The target is a Rap1a immunity protein domain-containing protein from an unclassified Brevundimonas.

Target sequence: MSLIAAFAAGLALSASPSPQTDALSDLKPADRADLQCMTLLTAMVGAEQNETTRLTLTSGITYYLGRLQGRTPDVKWVDRLMAYARTEPTAALEANRTRCAGEMQEMGRVMTAAASGG

Starting minibinder sequence: LEEKMKKLYEKVKKNSKNPKEFKEKMVDGTEEMLEEAEEEGEDEATKLFIVSEFFKYLHQYNKIMNA

Modelled complex:
């Protein structure tokens, strides 16, 4: 794998279409991160058949919506989510999976502790 | 509301030739439903349900096209 082959990375045209970064560039970094997770979770609940998993995903969606509305209450976040879904390819949403899953696992741990009388 | 989303899905499925066209038309119809919900004073939970139904049908369509 020579530098010339990587230079044939004329491929580094980043053959990928223009990245989605500009689609969210008007958002605060924290709002962008939370919207990305809310969108991923909403897509996952749409595909999920297991009732317990759907409830967990729905709790996560409400969690992120609450964070967004609390931080930036003047935005219609559900409408913004649909606008984001129009332009965002599924692969870009998946790039957030590990971070979103970690945050969801922590929320799930907190909720489980509360239910157990914690 | 579930019935409206199902009717939207069936109409768009018939009128779409590929997944890209399907997604675009579904987004258009779903945005219309969100606007109507806003005008009727529906809460955010109702709007989230509409959006989750959109993703459900997007998933169903993509699953069919993958088979």
């Amino acid at each position: 794998m020579s530098l010339i082959a990587a230079f044939a990375a004329g491929l580094a045209l980043s053959a990928s279409p223009s990245p989605q970064t500009d689609a969210l560039s008007d958002l605060k970094p924290a709002d962008r991160a939370d919207l990305q997770c809310m969108t991923l979770l909403t897509a996952m609940v749409g595909a999920e058949q297991n009732e317990t998993t759907r409830l967990t995903l729905t709790s996560g969606i409400t969690y992120y919506l609450g964070r967004l509305q609390g931080r930036t209450p003047d935005v219609k976040w559900v409408d913004r989510l649909m606008a984001y879904a129009r332009t965002e390819p599924t692969a870009a949403l998946e790039a957030n999976r590990t971070r979103c899953a970690g945050e969801m696992q922590e929320m799930g741990r907190v909720m489980t502790a509360a239910a157990s009388g914690g | 509301l579930e019935e409206k989303m199902k009717k939207l899905y069936e109409k768009v499925k018939k009128n779409s030739k590929n997944p890209k066209e399907f997604k675009e038309k579904m987004v258009d119809g779903t945005e219309e439903m969100l606007e109507e919900a806003e005008e009727e004073g529906e809460d955010e939970a109702t709007k989230l349900f509409i959006v989750s139904e959109f993703f459900k049908y997007l998933h169903q369509y993509n699953k069919i096209m993958n088979a």

Nothing here is measured in a lab: the structures and the effect of each swap are all computed predictions.

The first mutant, M33F+F54K+H59L, is predicted to diminish binding greatly relative to its parent, the starting design. In the parent's third helix, Phe54 rests on target Met82 and His59 on target Ala47, while Met33 in the second helix has no stable partner. The mutant cannot be placed reliably on the target. A charged lysine beside the nonpolar Met82 is a plausible cause, but the three swaps cannot be separated.

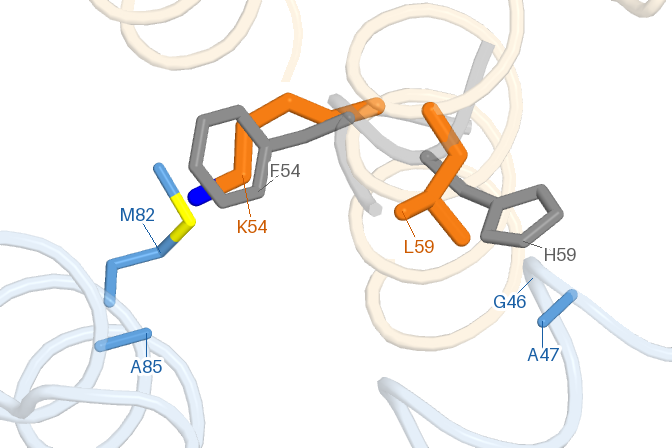
F54K and H59L near target Ala47 and Met82, with old side chains in gray, new ones in orange and target residues in blue. Here and below, any dashes link polar atoms that lie close in one sampled model; the text counts only contacts that most of the models share.

S52E leaves predicted affinity about the same. Binder Ser52, in the third helix, only grazes target Thr42, Val45 and Gly46, and the longer glutamate brushes Thr42, Thr58 and Ile61 just as lightly. Nearby, binder Leu48 and Val51 lose some packing at no evident cost. The parent is kept.

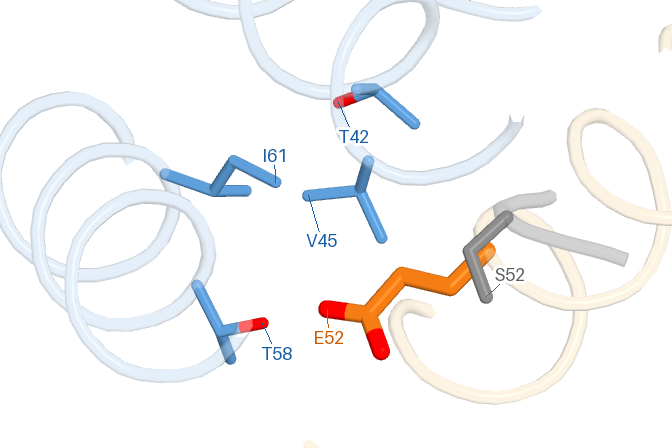
S52E beside target Thr42, Val45, Thr58 and Ile61.

With L48I, predicted binding is essentially unchanged. Leucine and isoleucine at this third-helix position both lie against target Ile61 and Val78. This nonpolar patch appears to accept either branching pattern, and the swap is not carried forward.

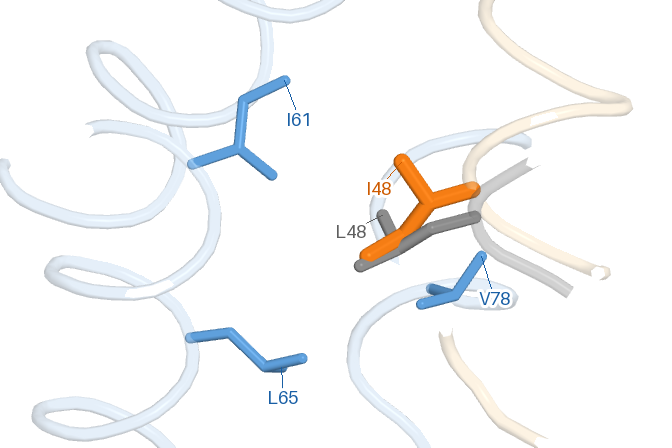
L48I with target Ile61, Leu65 and Val78.

Predicted affinity falls steeply for E24D+L34D+L48Q. In the parent, Glu24 forms a salt bridge with target Arg86, Leu34 covers target Met82, and Leu48 meets target Ile61 and Val78. No trustworthy bound arrangement emerges for the mutant. Replacing both leucines with polar residues probably makes the interface costly to bury, although shortening the acid at position 24 may contribute.

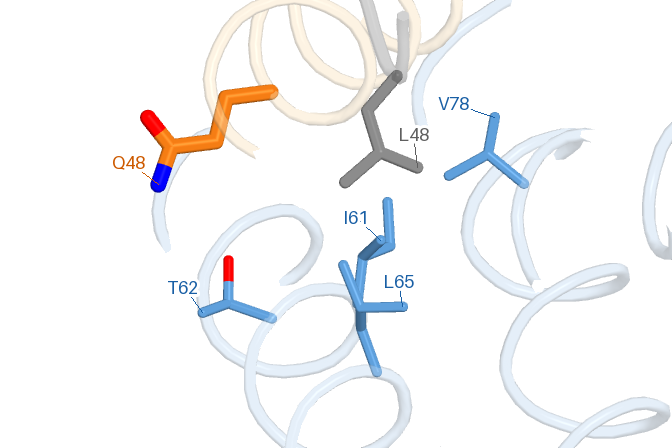
L48Q, with the mutant laid onto the parent's pose, near target Ile61, Thr62, Leu65 and Val78.

The mutant K23L+D28K+H59F is predicted to diminish binding. In the binder's second helix, Lys23 hydrogen-bonds to the backbone of target Ala85 and Glu88 and leans on Arg86, which also pairs with binder Asp28. Neither replacement holds a contact. Binder Phe59 spreads beyond target Ala47 onto Ala43 and Gly46, and binder Ser52 settles against target Val45, but this added packing apparently cannot repay the polar losses.

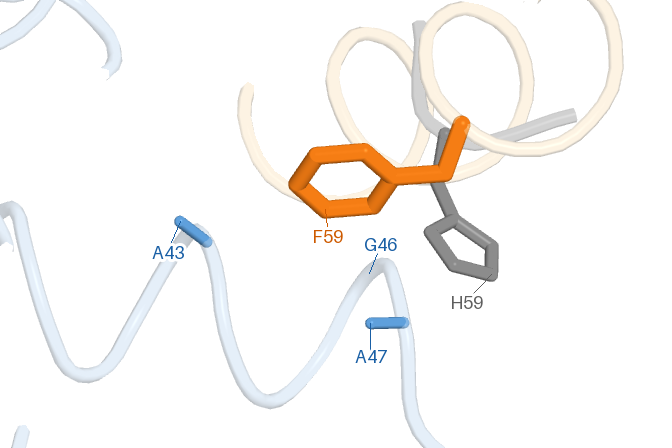
H59F beside target Ala43, Gly46 and Ala47.

K56L makes little difference to predicted affinity. Either side chain reaches from the binder's third helix to target Gly46. Since glycine offers only backbone to lie against, the hydrocarbon stem of lysine may serve as well as leucine. The starting design remains the parent.

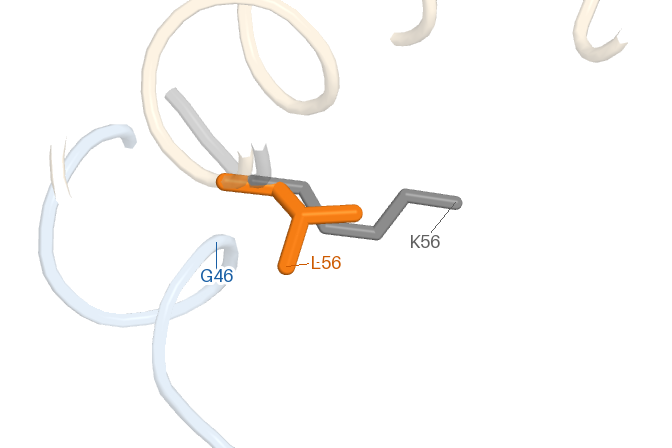
K56L next to target Gly46.

E44D+F54Y+N62E is predicted to boost binding. Binder Glu44, early in the third helix, only skims target Leu65, Gln69 and Val78, whereas the shorter Asp44 fits against Leu65 and Val78 and hydrogen-bonds to Gln69. Binder Tyr54 keeps an aromatic ring on target Met82, and position 62 has no lasting contact before or after. The aspartate is the most visible explanation, but no mutant isolates it. All three swaps are carried forward in the new parent.

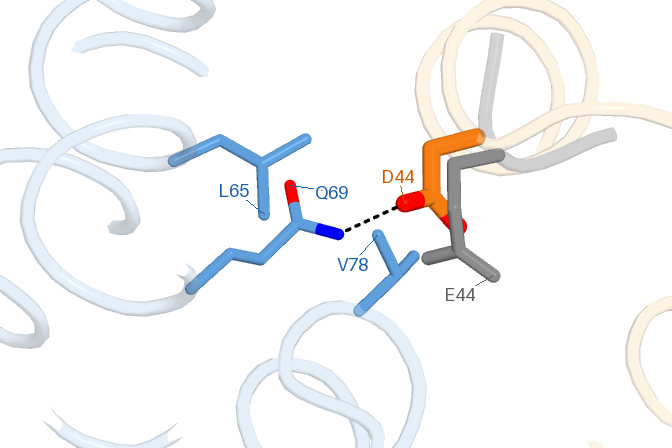
E44D among target Leu65, Gln69 and Val78.

Against this parent, D28K leaves predicted affinity level and is not kept. Binder Asp28 gives up its salt bridge with target Arg86, and the lysine finds no partner. Meanwhile, binder Lys23 shifts its hydrogen bond from the backbone of target Ala85 to that of Arg86. The bridge seems dispensable, perhaps because binder Glu31 also pairs with this arginine.

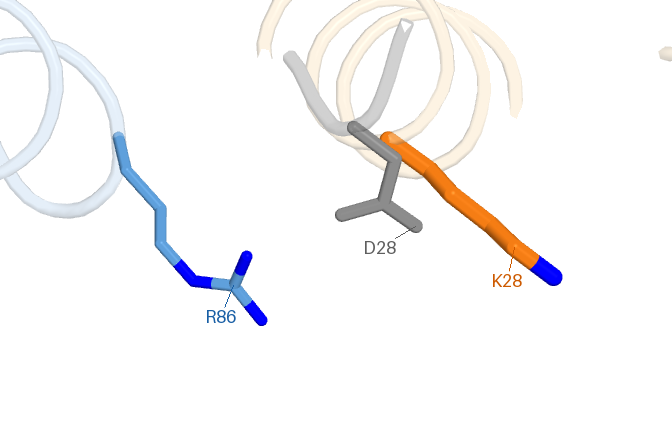
D28K near target Arg86.

For T30M, predicted affinity falls sharply. The small Thr30 of the binder's second helix sits against target Met82, but methionine makes no consistent contact. The binder also loses the Asp28 bridge to target Arg86, Glu38 packing against target Lys76, and the Asp44 hydrogen bond to target Gln69. Such scattered losses suggest that the longer side chain does not fit and shifts the binder.

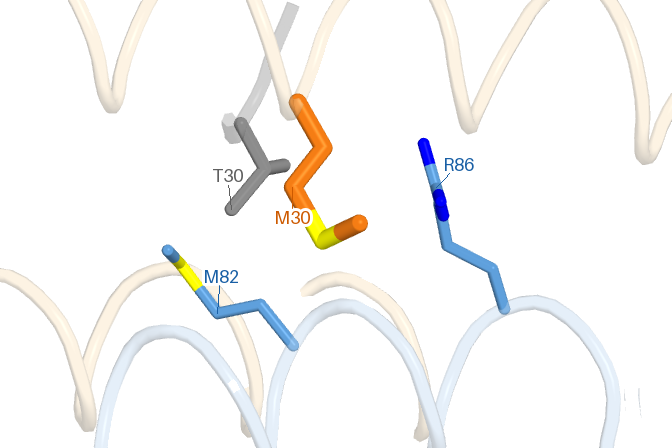
T30M with target Met82 and Arg86.

V27A+E31V+F55M has about the same predicted affinity as the parent, which is retained. Shrinking binder Val27, in the second helix, preserves contact with target Arg86 but releases Met82. Binder Val31 takes up packing against that methionine in place of the glutamate's bridge to Arg86. In the third helix, Met55 keeps the hold of Phe55 on target Thr42 and Ala43 and adds Ala85. The new packing may offset the losses, which include hydrogen bonds from binder Lys23 and Asp44.

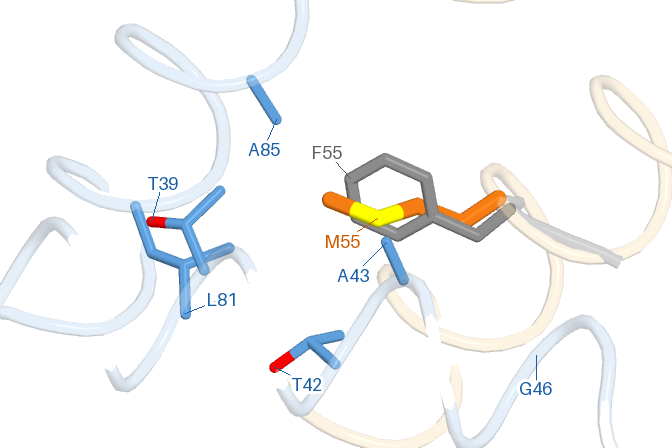
F55M among target Thr42, Ala43, Leu81 and Ala85.

L34I+E38V+K47R is predicted to diminish binding markedly. Binder Ile34 still meets target Met82, as leucine does. However, Val38 in the second helix cannot reproduce the glutamate's salt bridge with target Lys76. In the third helix, Arg47 loses the lysine's bridge to target Asp79 and scarcely reaches Val78. Breaking these neighboring charge pairs is the likely cause, though each swap's share is unknown.

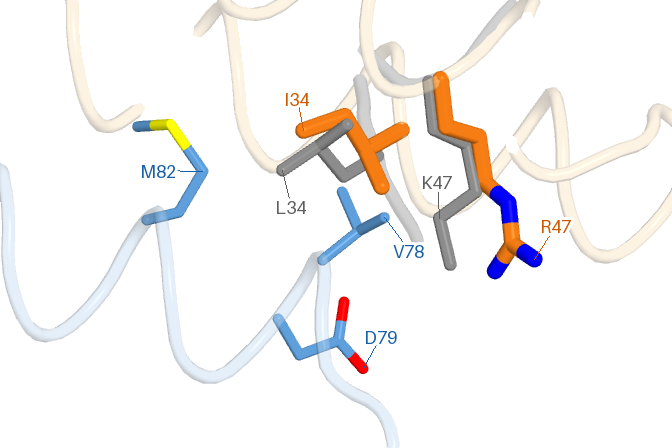
L34I and K47R near target Val78, Asp79 and Met82.

The single swap E38I brings a large fall in predicted affinity. Binder Glu38 both lies against and pairs with Lys76 in a target loop, while isoleucine merely brushes target Asp79. Binder Asp28 and Asp44 also lose their polar links, and fresh packing on target Leu81 and Thr39 does not compensate. The glutamate thus appears to anchor this end of the interface, despite the like charge of Asp79 nearby.

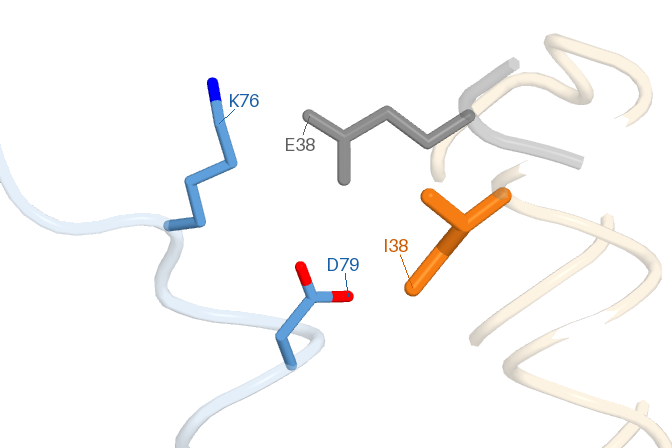
E38I beside target Lys76 and Asp79.

With K23H+Y54L+E62N, predicted affinity falls far below the parent's. Binder His23 lacks the lysine's hydrogen bond to the backbone of target Ala85 and hardly reaches Arg86. Binder Leu54 still touches target Met82, and position 62 stays out of steady contact. Losing the lysine's reach or the aromatic ring could each matter, and an effect of the removed charge at 62 cannot be excluded.

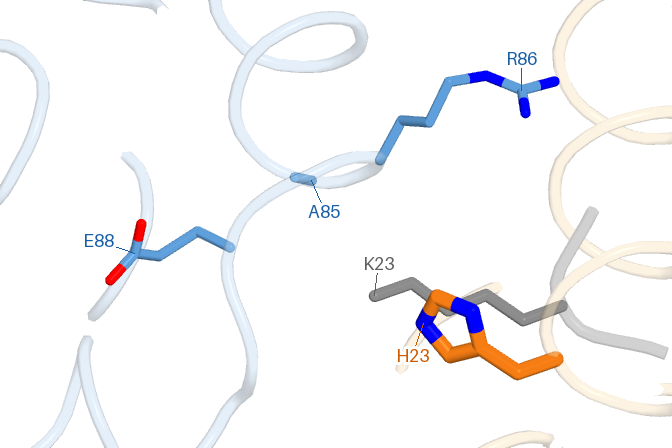
K23H near target Ala85, Arg86 and Glu88.

E38S+S52Q+F55H is predicted to diminish binding severely. Binder Ser38 gives up the glutamate's pairing with target Lys76, while Gln52, like the serine it replaces, makes only glancing contacts. Binder His55 stays on target Thr42 and Ala43, though with a more polar ring than phenylalanine. The result agrees with a need for Glu38, but the other swaps may add to the damage.

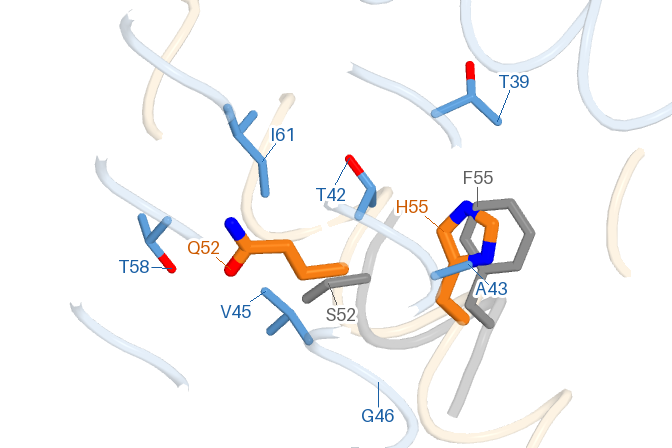
F55H and S52Q with target Thr42, Ala43, Thr58 and Ile61.

Predicted affinity falls heavily for K23N+L48M+F55I. The parent uses Lys23 to engage target Ala85 and Arg86, Leu48 to cover target Ile61 and Val78, and Phe55 to cover target Thr42 and Ala43. The mutant alters all these sites at once, and its placement is too uncertain for contacts to explain the result.

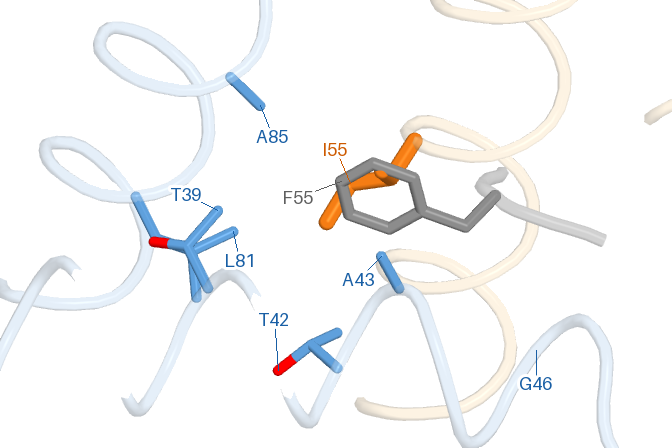
F55I near target Thr39, Thr42, Ala43 and Ala85.

E31R is predicted to diminish binding. Binder Glu31, in the second helix, forms a salt bridge with target Arg86, and the swap puts a positive charge beside that arginine instead. The hydrogen bond from binder Asp44 to target Gln69 also disappears. Because valine at 31 is tolerated in V27A+E31V+F55M, repulsion seems a better explanation than the missing bridge alone.

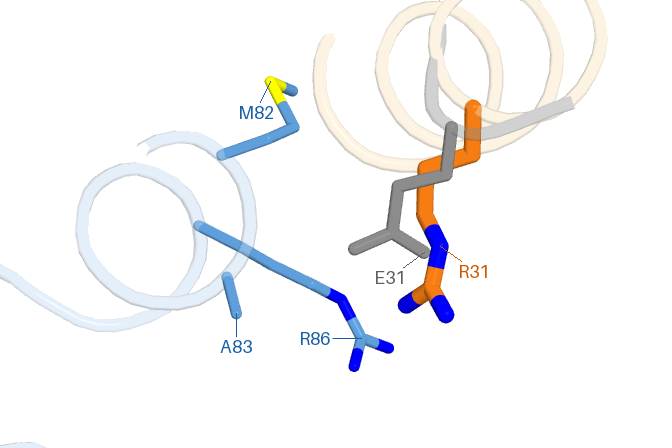
E31R beside target Met82, Ala83 and Arg86.

In the mutant D28A+E31S+D44T, predicted affinity falls. Binder positions 28 and 31 both surrender their bridges to target Arg86, and binder Thr44 keeps target Leu65 but lets go of Val78 and Gln69. Binder Lys47 also parts from target Asp79. Removing both second-helix acids may cost more than removing either, although the swap at 44 could equally be responsible.

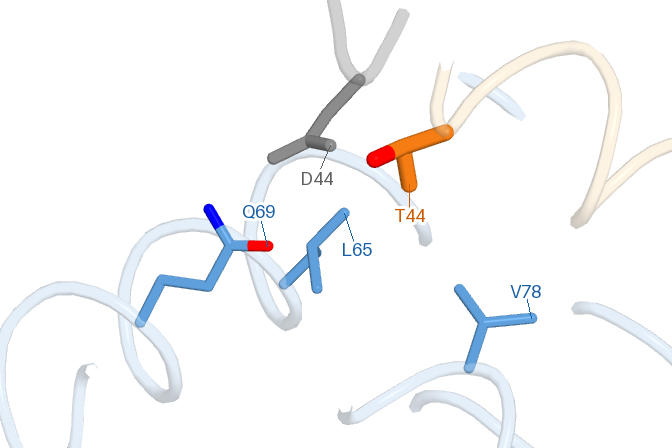
D44T among target Leu65, Gln69 and Val78.

On its own, F55I is predicted to diminish binding greatly. Binder Ile55 retains target Ala43 and reaches Ala85, but loses the phenylalanine's contact with Thr42. Polar links from binder Lys23 and Asp28 vanish too. Methionine, tolerated here alongside other swaps, does reach Thr42, so the short, β-branched shape is probably at fault. This swap may also account for much of the loss in K23N+L48M+F55I.

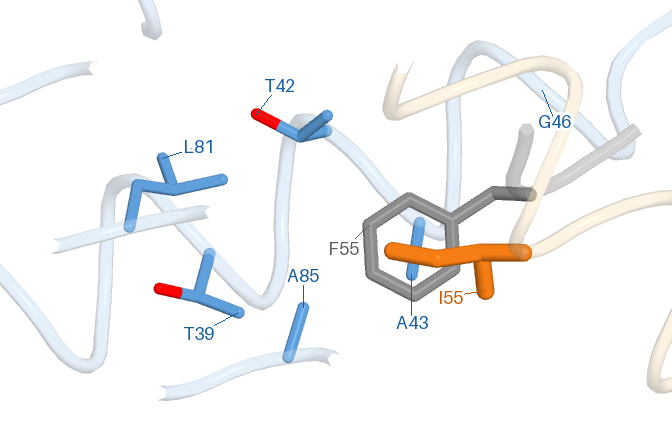
F55I with target Thr42, Ala43, Leu81 and Ala85.

With V27S, predicted affinity rises. Binder Val27 touches target Met82 and Arg86, whereas serine touches only the arginine, and binder Glu31 now packs against Arg86 as well as pairing with it. A smaller, polar neighbor may let that charge pair settle closer. Alanine at 27 brings no gain in V27A+E31V+F55M, but that mutant lacks Glu31, which fits this reading. The swap is kept.

The best design overall is therefore V27S+E44D+F54Y+N62E. Its interface is modelled with confidence, and its predicted binding is far better than that of the starting design.

Final sequence: LEEKMKKLYEKVKKNSKNPKEFKEKMSDGTEEMLEEAEEEGEDDATKLFIVSEYFKYLHQYEKIMNA

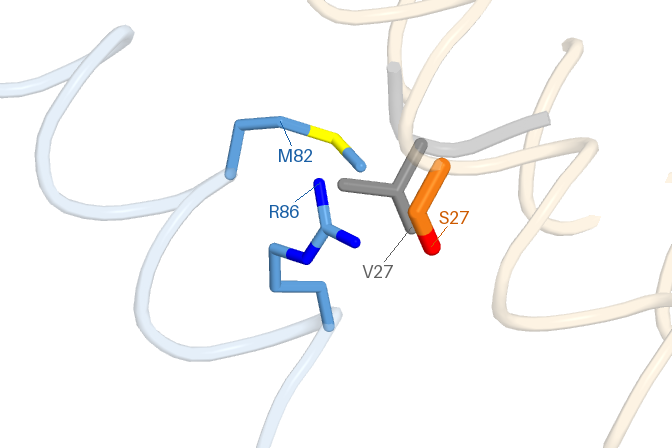
V27S beside target Met82 and Arg86.



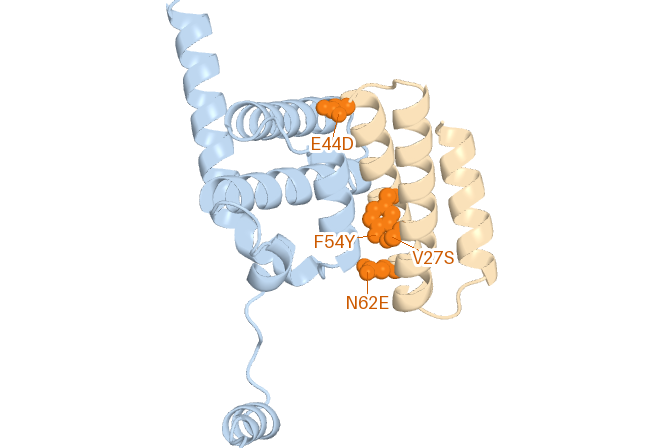
The whole final complex, with the target pale blue, the binder pale orange and side chains that differ from the start as orange spheres.

The predictions favor a binder whose second and third helices present a largely nonpolar center. Binder Thr30, Leu34, Val51 and an aromatic residue at 54 gather around target Met82. Leucine or isoleucine at binder position 48 covers target Ile61 and Val78, while position 55 needs a nonpolar side chain that reaches target Thr42, such as phenylalanine or possibly methionine.

Around this center, the predictions favor matched polar partners: binder Glu38 with target Lys76, binder Lys47 with target Asp79, binder Asp44 with target Gln69, and binder Lys23 with the target backbone at Ala85 and Glu88. Target Arg86 is best served by nearby binder acids, particularly Glu31, with a small serine at 27. Binder positions 28, 52 and 56 tolerate the single swaps tried.

The binder changes to avoid are a long side chain at 30, a positive charge at 31, loss of the glutamate at 38 and isoleucine at 55. With less certainty, since the evidence comes from combined swaps, the predictions also disfavor replacing Lys23 or putting strongly polar or charged residues at 34, 48 and 54.